# Reading a minibinder's interface with a TY-Chap domain

A phenylalanine at the very end of the target chain offers an aromatic surface against which several binder side chains gather. The target is a TY-Chap N-terminal domain-containing protein from Arthrobacter, and its partner is a 77-residue minibinder. Every structure here is predicted, and every effect reflects a computed assessment of the interface rather than a measurement.

Target sequence: MGNFETSVFASGSWKTEEGTDWRLRISVHDSDFATVDYRPVPGSSGRFYLGFQPRDYFEDPAASAPVDLQAESSGFSQWASAVLGTDIAATELLALMAPEGVEDPMDVVVEDTLVRLLNLLGMPMPTWLAPEGPFVETALAGQEPGRDWAEIARELAGSLEEMTSLEYLLVIYDIGLSEYSVYGQFAINEGNFQCEVVSEQFLPADVWPINDGYLRHSGWSAPENGNPNWSMRQDKPERAADSVLTAMRSGLGCTDPQLISLTVGRF

Starting binder: PRPRNLRVLSANELSEDPSNGGVQRWAVQVLATDDAQRQLADVASRFEDRGYDVRVMSALKVGDKLAVRVAARRRPR

Here is the predicted structure of the unmutated complex.
């Protein structure tokens, strides 16, 4: 499940090949802990951990040497000044370092702690740590006045016309359900639109009722093995948009078009 | 075995507000359906071991591709 990644920072960039000139090396173990090795002015190096120390993680004192956190936070602060020209207080660095005997690390996945560290240092992210490219921002927002269903249908159809097989599109009816989402969605499958409407598998009836009878009689295929949502295939953007929006209005009770937003993502 | 094309994406997090209960959201984008459900369960188990309740908010499956959105709510203290 977790990631095992190693990168070195040398000559202003992250690299996978270790040469003799790297100044910082980061290594993530199963997304549970990270090892940070740094090289100050030639002849010396330091090491600290994020998340857990290996001796605690493996319950084995031989898995890692004890870490003098005061020495490493001071040494790494000096490293940041000498190598990056960045002035960072040792106490800020110490706050990110895994102490001995930690039971509950600050982040559930150590990559988040590593991102905090690299941001504090002002360093770029290696590709395996940076998020995938940005999603297209939604042109429609639920708090925007004056939108009606015809405008949403036109904008949705236009977005579907431009969508690639590497992308998917979500139509979200945002009423503040923090753990649940009322949605329709689209992807390209074998040259046609795969249209979907959220099912009870994700949106239980005691949270938001779904009119199954309406969906069945309107041509939607019920959830089954290959597809956990209500589904329909359409060959044209306008038909795909109209089918999903009508299902959301009449099958899911989405009555206020101002609450609709559009989100585009990539596979 | 190493996950194929599994990426854990940081979702926009809500501020921890005691009156609202706090929710963290994650997006998991995967390219291999038969591996993705196990990997999602392992991610969910990691959050559950840390005191969160995890819920899958959405899933979109096309061939061997799967995009999943999850929410993780901290259990009351």
């Amino acid at each position: 499940m977790g990631n095992f990644e190693t990168s070195v920072f040398a000559s202003g960039s992250w690299k996978t090949e270790e040469g003799t000139d790297w100044r910082l090396r980061i290594s993530v173990h199963d997304s549970d802990f990270a090892t940070v090795d740094y090289r100050p002015v030639p002849g010396s190096s330091g090491r600290f951990y994020l998340g857990f120390q290996p001796r605690d993680y493996f319950e084995d004192p031989a898995a890692s040497a004890p870490v003098d956190l005061q020495a490493e936070s001071s040494g790494f602060s000096q490293w940041a000044s000498a190598v990056l020209g960045t002035d960072i207080a040792a106490t800020e660095l110490l706050a990110l370092m895994a102490p001995e005997g930690v039971e509950d690390p600050m982040d559930v996945v150590v990559e988040d702690t590593l991102v905090r560290l690299l941001n504090l240092l002002g360093m770029p992210m290696p590709t395996w740590l940076a998020p995938e490219g940005p999603f297209v921002e939604t042109a429609l927002a639920g708090q925007e006045p004056g939108r009606d269903w015809a405008e949403i249908a036109r904008e949705l159809a236009g977005s579907l016309e431009e969508m690639t097989s590497l992308e998917y599109l979500l139509v979200i009816y945002d009423i503040g359900l923090s753990e649940y989402s009322v949605y329709g969605q689209f992807a390209i499958n074998e040259g046609n639109f795969q249209c979907e409407v959220v099912s009870e598998q994700f949106l239980p009836a005691d949270v938001w009722p779904i009119n199954d009878g309406y969906l069945r009689h309107s041509g939607w295929s019920a959830p089954e093995n290959g597809n956990p949502n209500w589904s329909m295939r359409q060959d044209k953007p306008e038909r795909a948009a109209d089918s999903v929006l009508t299902a959301m209005r009449s099958g899911l009770g989405c009555t206020d078009p101002q609450l609709i937003s559009l989100t585009v993502g990539r596979f | 075995p190493r996950p194929r094309n599994l990426r854990v994406l940081s979702a926009n997090e809500l501020s921890e507000d005691p009156s609202n209960g706090g929710v963290q959201r994650w997006a998991v984008q995967v390219l291999a359906t038969d591996d993705a459900q196990r990997q999602l369960a392992d991610v969910a188990s990691r959050f559950e071991d840390r005191g969160y309740d995890v819920r899958v908010m959405s899933a979109l499956k096309v061939g061997d591709k799967l995009a999943v959105r999850v929410a993780a709510r901290r259990r009351p203290r």

That phenylalanine, Phe267, meets the binder's third and fourth strands. The third strand also runs past target Tyr180, Ser181, Tyr183 and Gln185, while the binder's first helix lies against target Asp32 and Val108.

## 1. M57D

Predicted binding after M57D is greatly improved, and this design becomes the parent. On the binder's third strand, methionine rested against target Glu179, Tyr180 and Ser181. Aspartate instead hydrogen-bonds to the side chain and backbone of Ser181, while its own backbone bonds to target Tyr183. A short acceptor plausibly suits this polar spot, although the binder also shifts, bringing its Asn12 and Leu14 onto target Phe135.

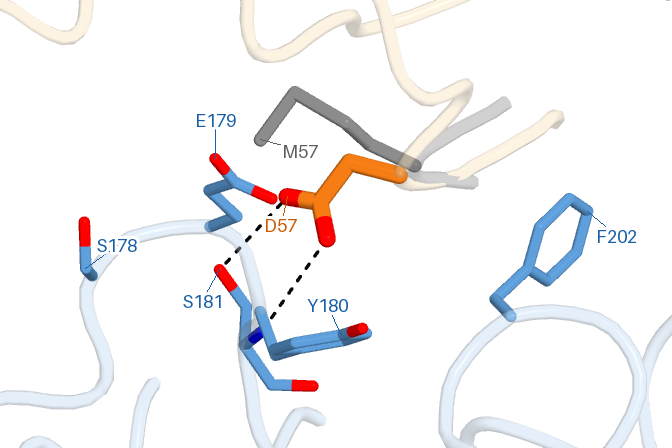
M57D, with the old side chain gray, the new one orange, and target residues including Glu179, Tyr180 and Ser181 blue. In every panel, a dashed line is a polar contact in that particular model; the discussion ignores those that don't recur across predictions.

## 2. N20L and R55M

With N20L and R55M built in, the target is expected to find the binder a far looser partner. In the parent, binder Asn20 hydrogen-bonds to the backbone of target Ser178, and binder Arg55 to that of target Phe202. Neither hydrophobic replacement can make such a side-chain bond, but the variant has no reliable pose and the blame cannot be divided.

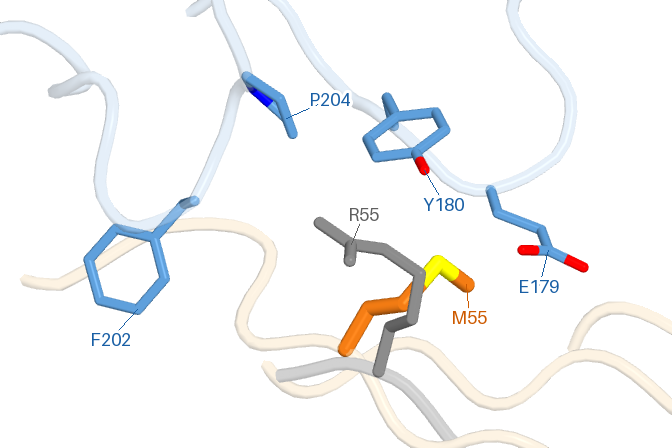
R55M laid onto the parent's pose, beside target Glu179, Tyr180 and Phe202.

## 3. R46L

Next to the parent, the R46L variant is predicted to bind much worse. From the binder's helix, Arg46 forms a salt bridge with target Asp32 and hydrogen-bonds to the backbone of target Asp30 and Ser31. Leucine can do neither, which may be why, in this background, the binder cannot be placed with confidence.

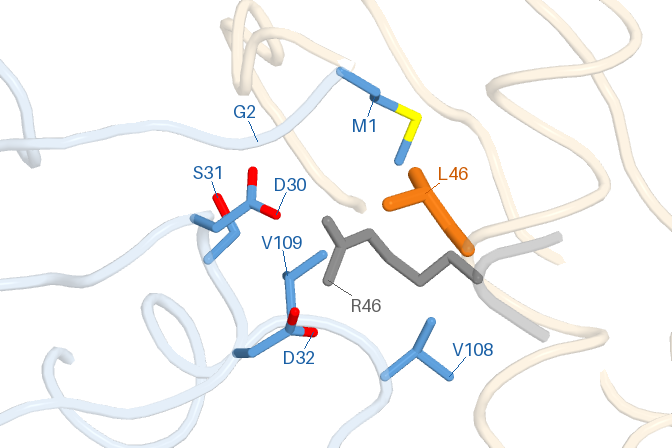
R46L superposed on the parent's pose, near target Asp30, Ser31, Asp32 and Val108.

## 4. R4I, L14A and Q29Y

Carrying R4I, L14A and Q29Y, the binder is modelled as binding far less readily. Its Ala14 gives up leucine's packing against target Phe135 and Glu137, and its Tyr29 leaves target Phe267, only grazing Val109 and Asp112. Binder Ile4 brushes target Ala130, where arginine had no steady partner. The pose moves, and lost packing around Phe135 is a possible cause, though no mutation is isolated.

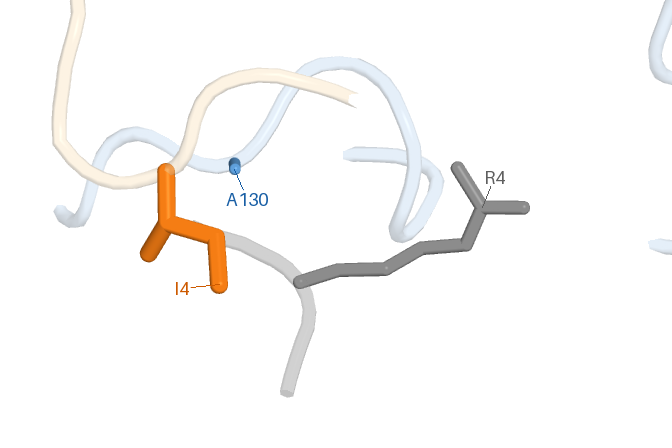
R4I near target Ala130, with the parent laid onto the new pose.

## 5. V23L and A36V

Here V23L and A36V are modelled together, and they appear to enhance binding. Both positions previously only skimmed the target. Now binder Leu23 lies against target Glu179, and binder Val36 against the target loop at Gly226 and Pro228. Slightly larger hydrophobic side chains probably fill spare room, and the pair is carried forward as the new parent.

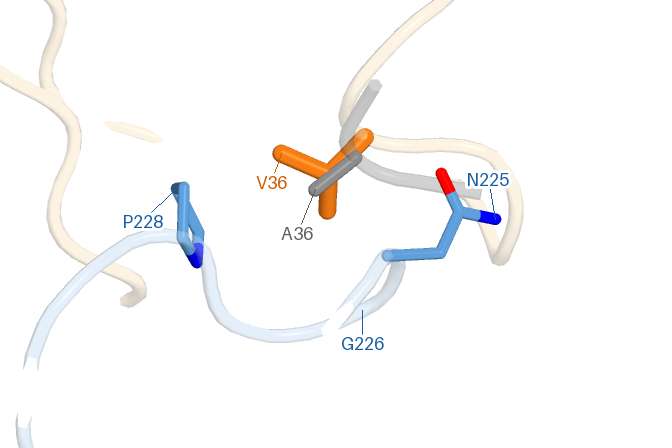
A36V beside target Asn225, Gly226 and Pro228.

## 6. N5E, A59D and K61V

Computed binding after N5E, A59D and K61V is sharply reduced. In the parent, binder Asn5 and Lys61 make only glancing contacts, whereas Ala59 bonds through its backbone to target Gln185. A carboxylate might be hard to accommodate so close to the target, but with combined mutations and no trustworthy pose, that is conjecture.

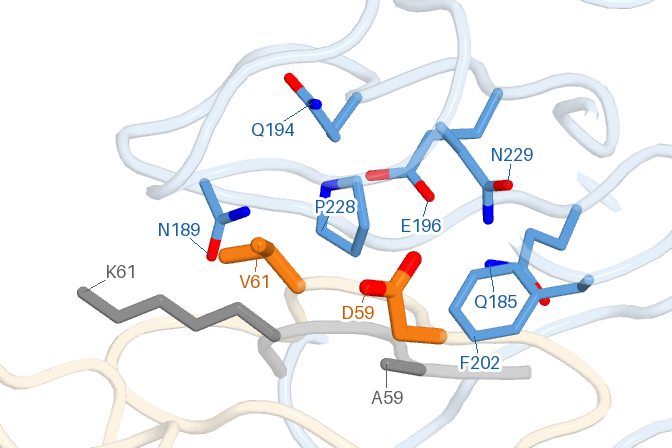
A59D and K61V laid onto the parent's pose, near target Gln185, Asn189, Gln194 and Glu196.

## 7. D57M

If D57M restores the methionine, the prediction is a much looser partner for the target. No dependable pose emerges. Methionine cannot reproduce aspartate's hydrogen bond to target Ser181, suggesting that this bond helps seat the binder's third strand in this sequence context.

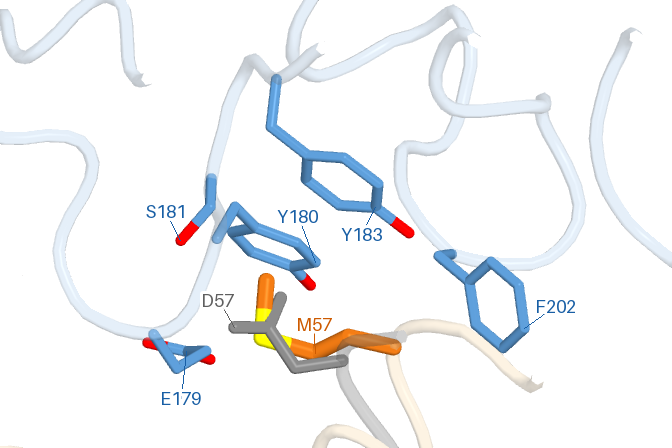
D57M superposed on the parent's pose, with target Tyr180, Ser181 and Tyr183.

## 8. V62A

Compared with the parent, V62A is predicted to bind about equally well, and it is not kept. Binder Val62 touches target Tyr168 and Phe267, while alanine retains only Phe267. Nearby, binder Leu60 gains contact with Phe267 and binder Ser58 bonds to target Gln185, perhaps offsetting the loss.

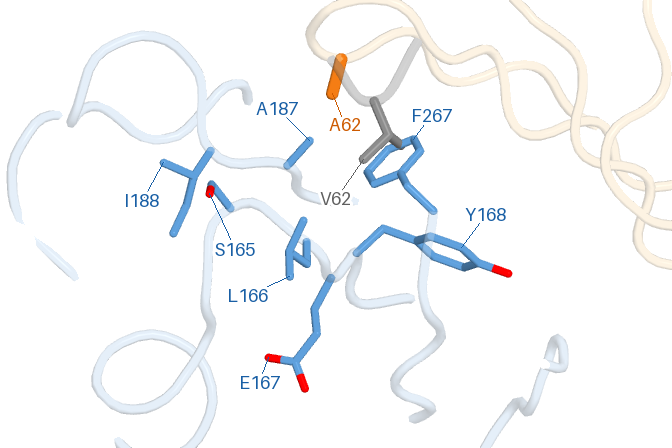
V62A among target Tyr168, Ala187 and Phe267.

## 9. R73F and R77Y

With R73F and R77Y, the binder is expected to engage the target far less readily. Binder Arg73 had a hydrogen bond to target Ser178 and a salt bridge with Glu179; phenylalanine merely leans on that glutamate. At the binder's tail, Tyr77 loses arginine's faint contact with target Glu103. The pose shifts, and position 73 seems the likelier cause, though it is not tested alone.

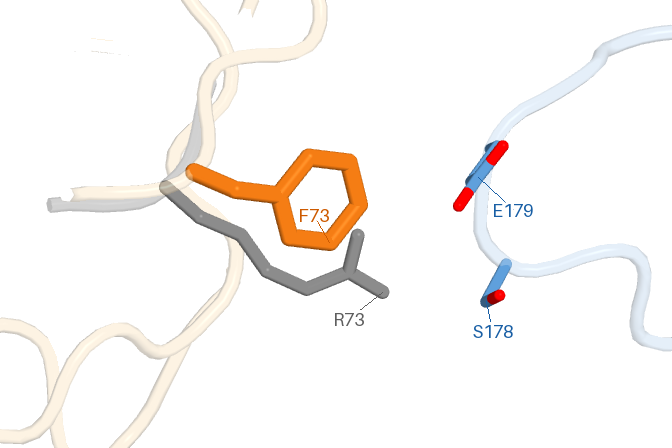
R73F beside target Ser178 and Glu179.

## 10. D57M and K65R

Modelled together, D57M and K65R appear to leave binding essentially unaffected, so the parent stays. Binder Met57 trades the hydrogen bonds to target Ser181 and Tyr183 for packing against Glu179 and Tyr180. Binder Arg65 rests on target Phe267 as lysine did. These contacts do not explain why methionine is tolerated here when it is so costly alone in design 7.

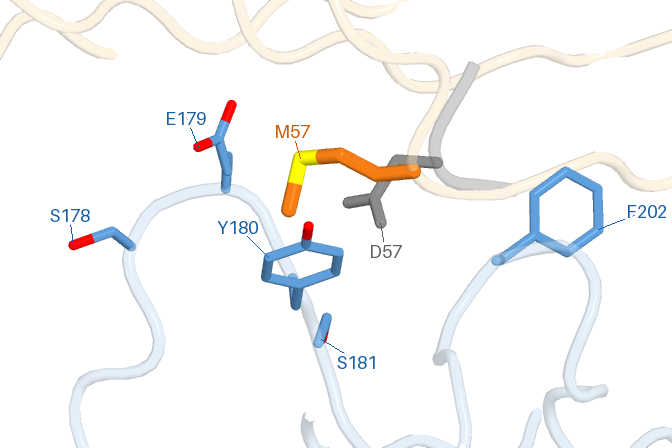
D57M with target Glu179, Tyr180 and Ser181.

## 11. K65R

Predicted binding after K65R alone is about unchanged. Either side chain reaches from the binder's fourth strand to target Phe267, presumably because both have a long stem to lay against the ring. The parent keeps its lysine.

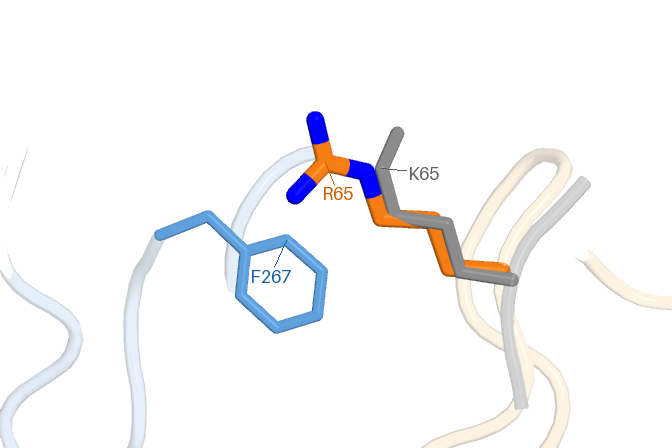
K65R against target Phe267.

## 12. A67V

With A67V introduced, the target is predicted to find much the same partner. Valine, like alanine, contacts target Tyr168 and Phe267, so there seems to be room for a little more bulk. New hydrogen bonds from binder Ser58 to target Tyr183 and Gln185 bring no clear advantage, and the mutation is dropped.

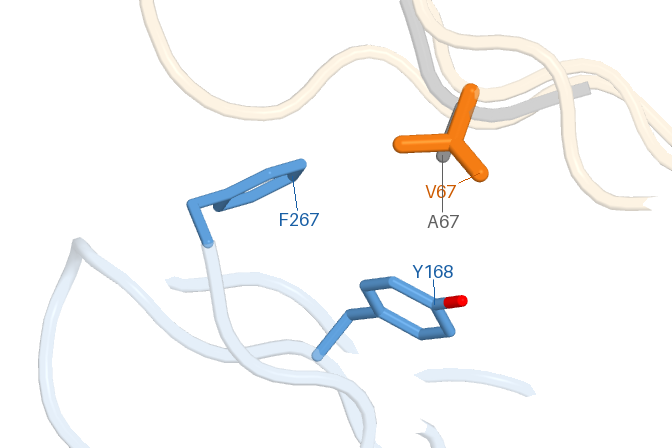
A67V beside target Tyr168 and Phe267.

## 13. R7K, V8I and N20D

Beside the parent, the variant with R7K, V8I and N20D is computed to bind about as well, and it is not retained. Binder Ile8 still covers target Val109, and binder Asp20 still hydrogen-bonds to target Ser178. Backbone bonds from binder positions 7 and 8 to target Met1 and Asn3 disappear, suggesting that these are dispensable.

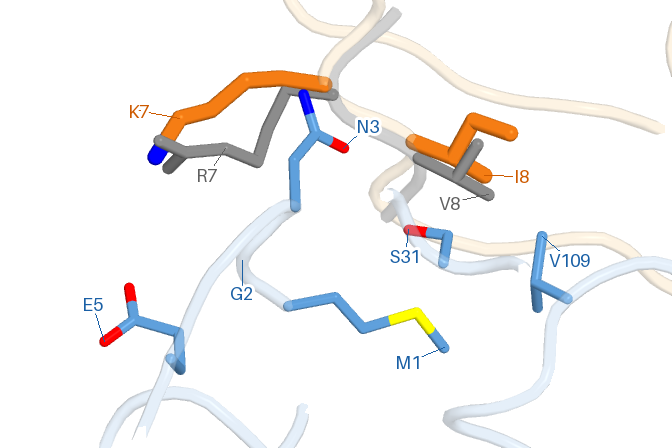
R7K and V8I near target Met1, Asn3, Glu5 and Val109.

## 14. L6R

Given L6R, the binder is expected to bind much as before, and the parent stands. Binder Leu6 pairs backbone to backbone with target Gly2, whereas arginine bonds to the backbone of target Trp128. This binder loop can apparently exchange partners at little cost.

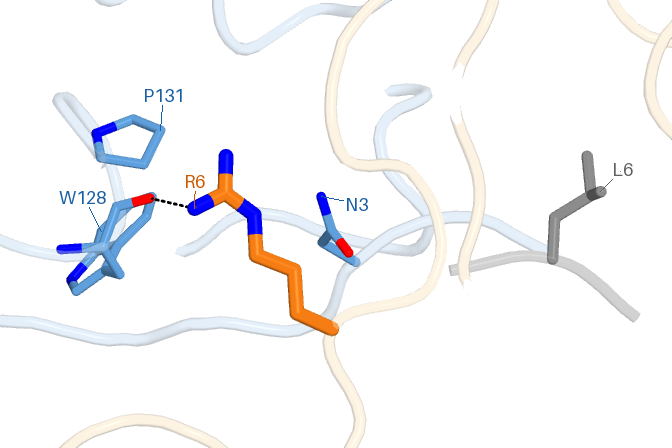
L6R near target Asn3, Trp128 and Pro131, with the parent laid onto the new pose.

## 15. R69K

The mutation modelled here is R69K, and it appears to impair binding severely. Binder Arg69, on the fourth strand, forms a salt bridge with target Glu137 and lies against target Leu170. Lysine keeps the bridge but loses the packing, and the binder moves, breaking the bond from its Asn20 to target Ser178, among others. Charge alone seems insufficient; arginine's reach and flat guanidinium group probably matter too.

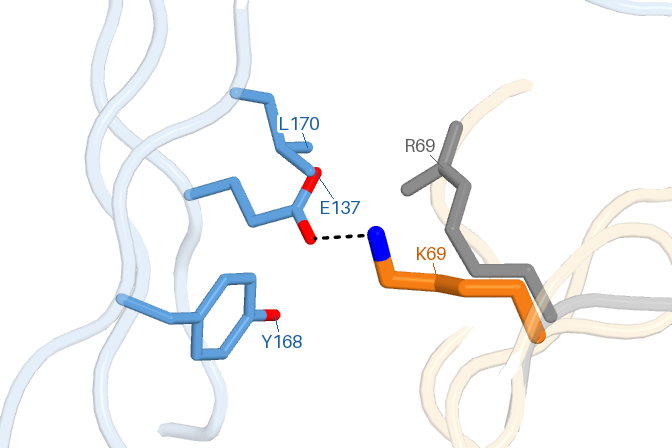
R69K with target Glu137, Tyr168 and Leu170.

## 16. Q37E, F47I and R74W

Computed binding after Q37E, F47I and R74W is reduced. On the binder's helix, Glu37 loses glutamine's hydrogen bond to target Gln201, though its backbone bonds to target Asn225. Binder Ile47 scarcely reaches target Val108, which phenylalanine covered, and binder position 74 stays peripheral. Either helix mutation could account for the decline.

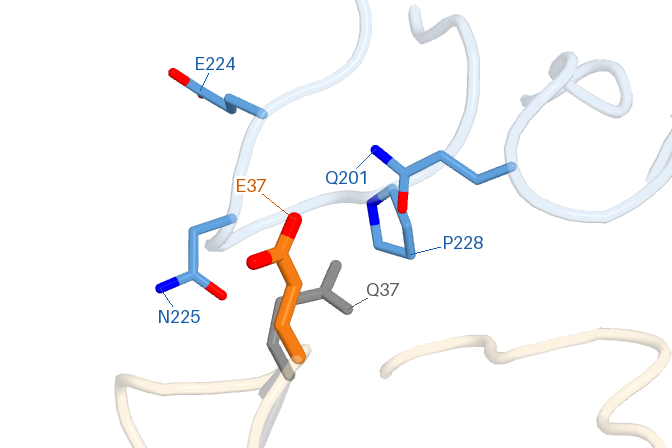
Q37E near target Gln201, Glu224 and Asn225.

## 17. Q29I, R46L and V62A

Relative to the parent, the variant with Q29I, R46L and V62A is predicted to bind better, and all three are kept. Binder Ile29 preserves contact with target Phe135 and Phe267 using a wholly hydrophobic side chain, and binder Ala62 still touches Phe267. Binder Leu46 gives up arginine's polar bonds and settles against target Val108 and Val109.

R46L alone fares badly in design 3, on an earlier parent. Here binder Arg50 gains a bond to the backbone of target Ser31 and pairs with target Asp32, so it may cover the lost role, even though binder Asp49 comes close to that like charge. The gain can only be credited to the combination.

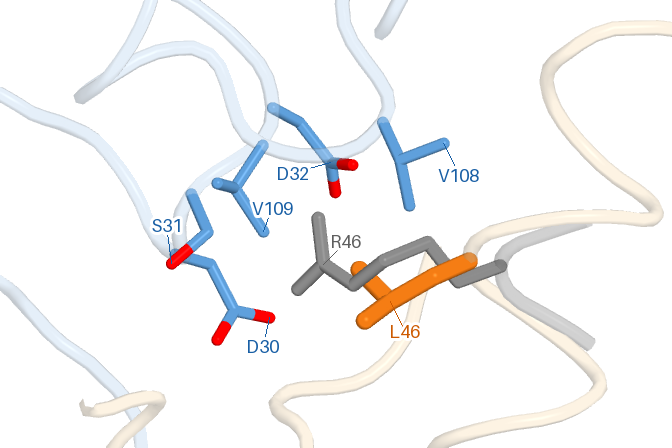
R46L beside target Asp32, Val108 and Val109.

## What the target wants

Design 17 is the best overall, with a confidently modelled interface and far better predicted binding than the start. It carries V23L, Q29I, A36V, R46L, M57D and V62A.

Final binder: PRPRNLRVLSANELSEDPSNGGLQRWAVIVLATDDVQRQLADVASLFEDRGYDVRVDSALKAGDKLAVRVAARRRPR

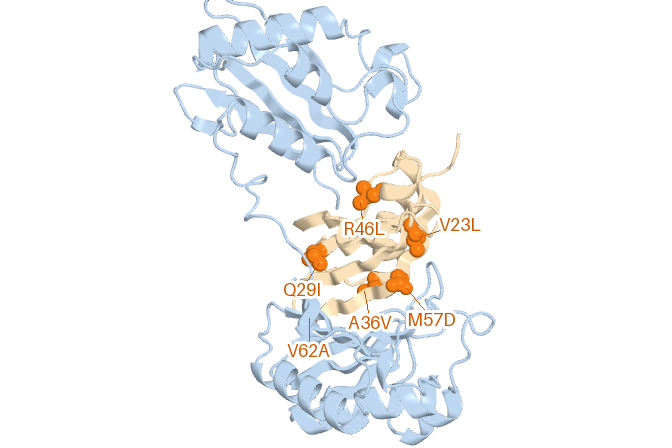
The final complex, with the target pale blue, the binder pale orange, and side chains that differ from the start as orange spheres.

The predictions favor a binder whose third strand hydrogen-bonds along target Ser181, Tyr183 and Gln185, most dependably with aspartate at binder position 57. They also favor arginine at binder position 69, spanning target Glu137 and Leu170. These preferences have the clearest support, since single mutations isolate them.

Around them, the predictions favor hydrophobic packing: binder Ile29, Leu60, Ala62 and Ala67 around target Phe267, binder Leu46 and Phe47 on target Val108, and binder Leu23 and Val36 against target loops. Binder positions 62, 65 and 67 tolerate conservative substitutions.

They disfavor lysine at binder position 69, and removing binder Arg46 on its own. On weaker evidence from combined mutations, they also argue against making binder Arg55 or Arg73 hydrophobic, trimming its Leu14 or Phe47, or placing an acid at its position 59.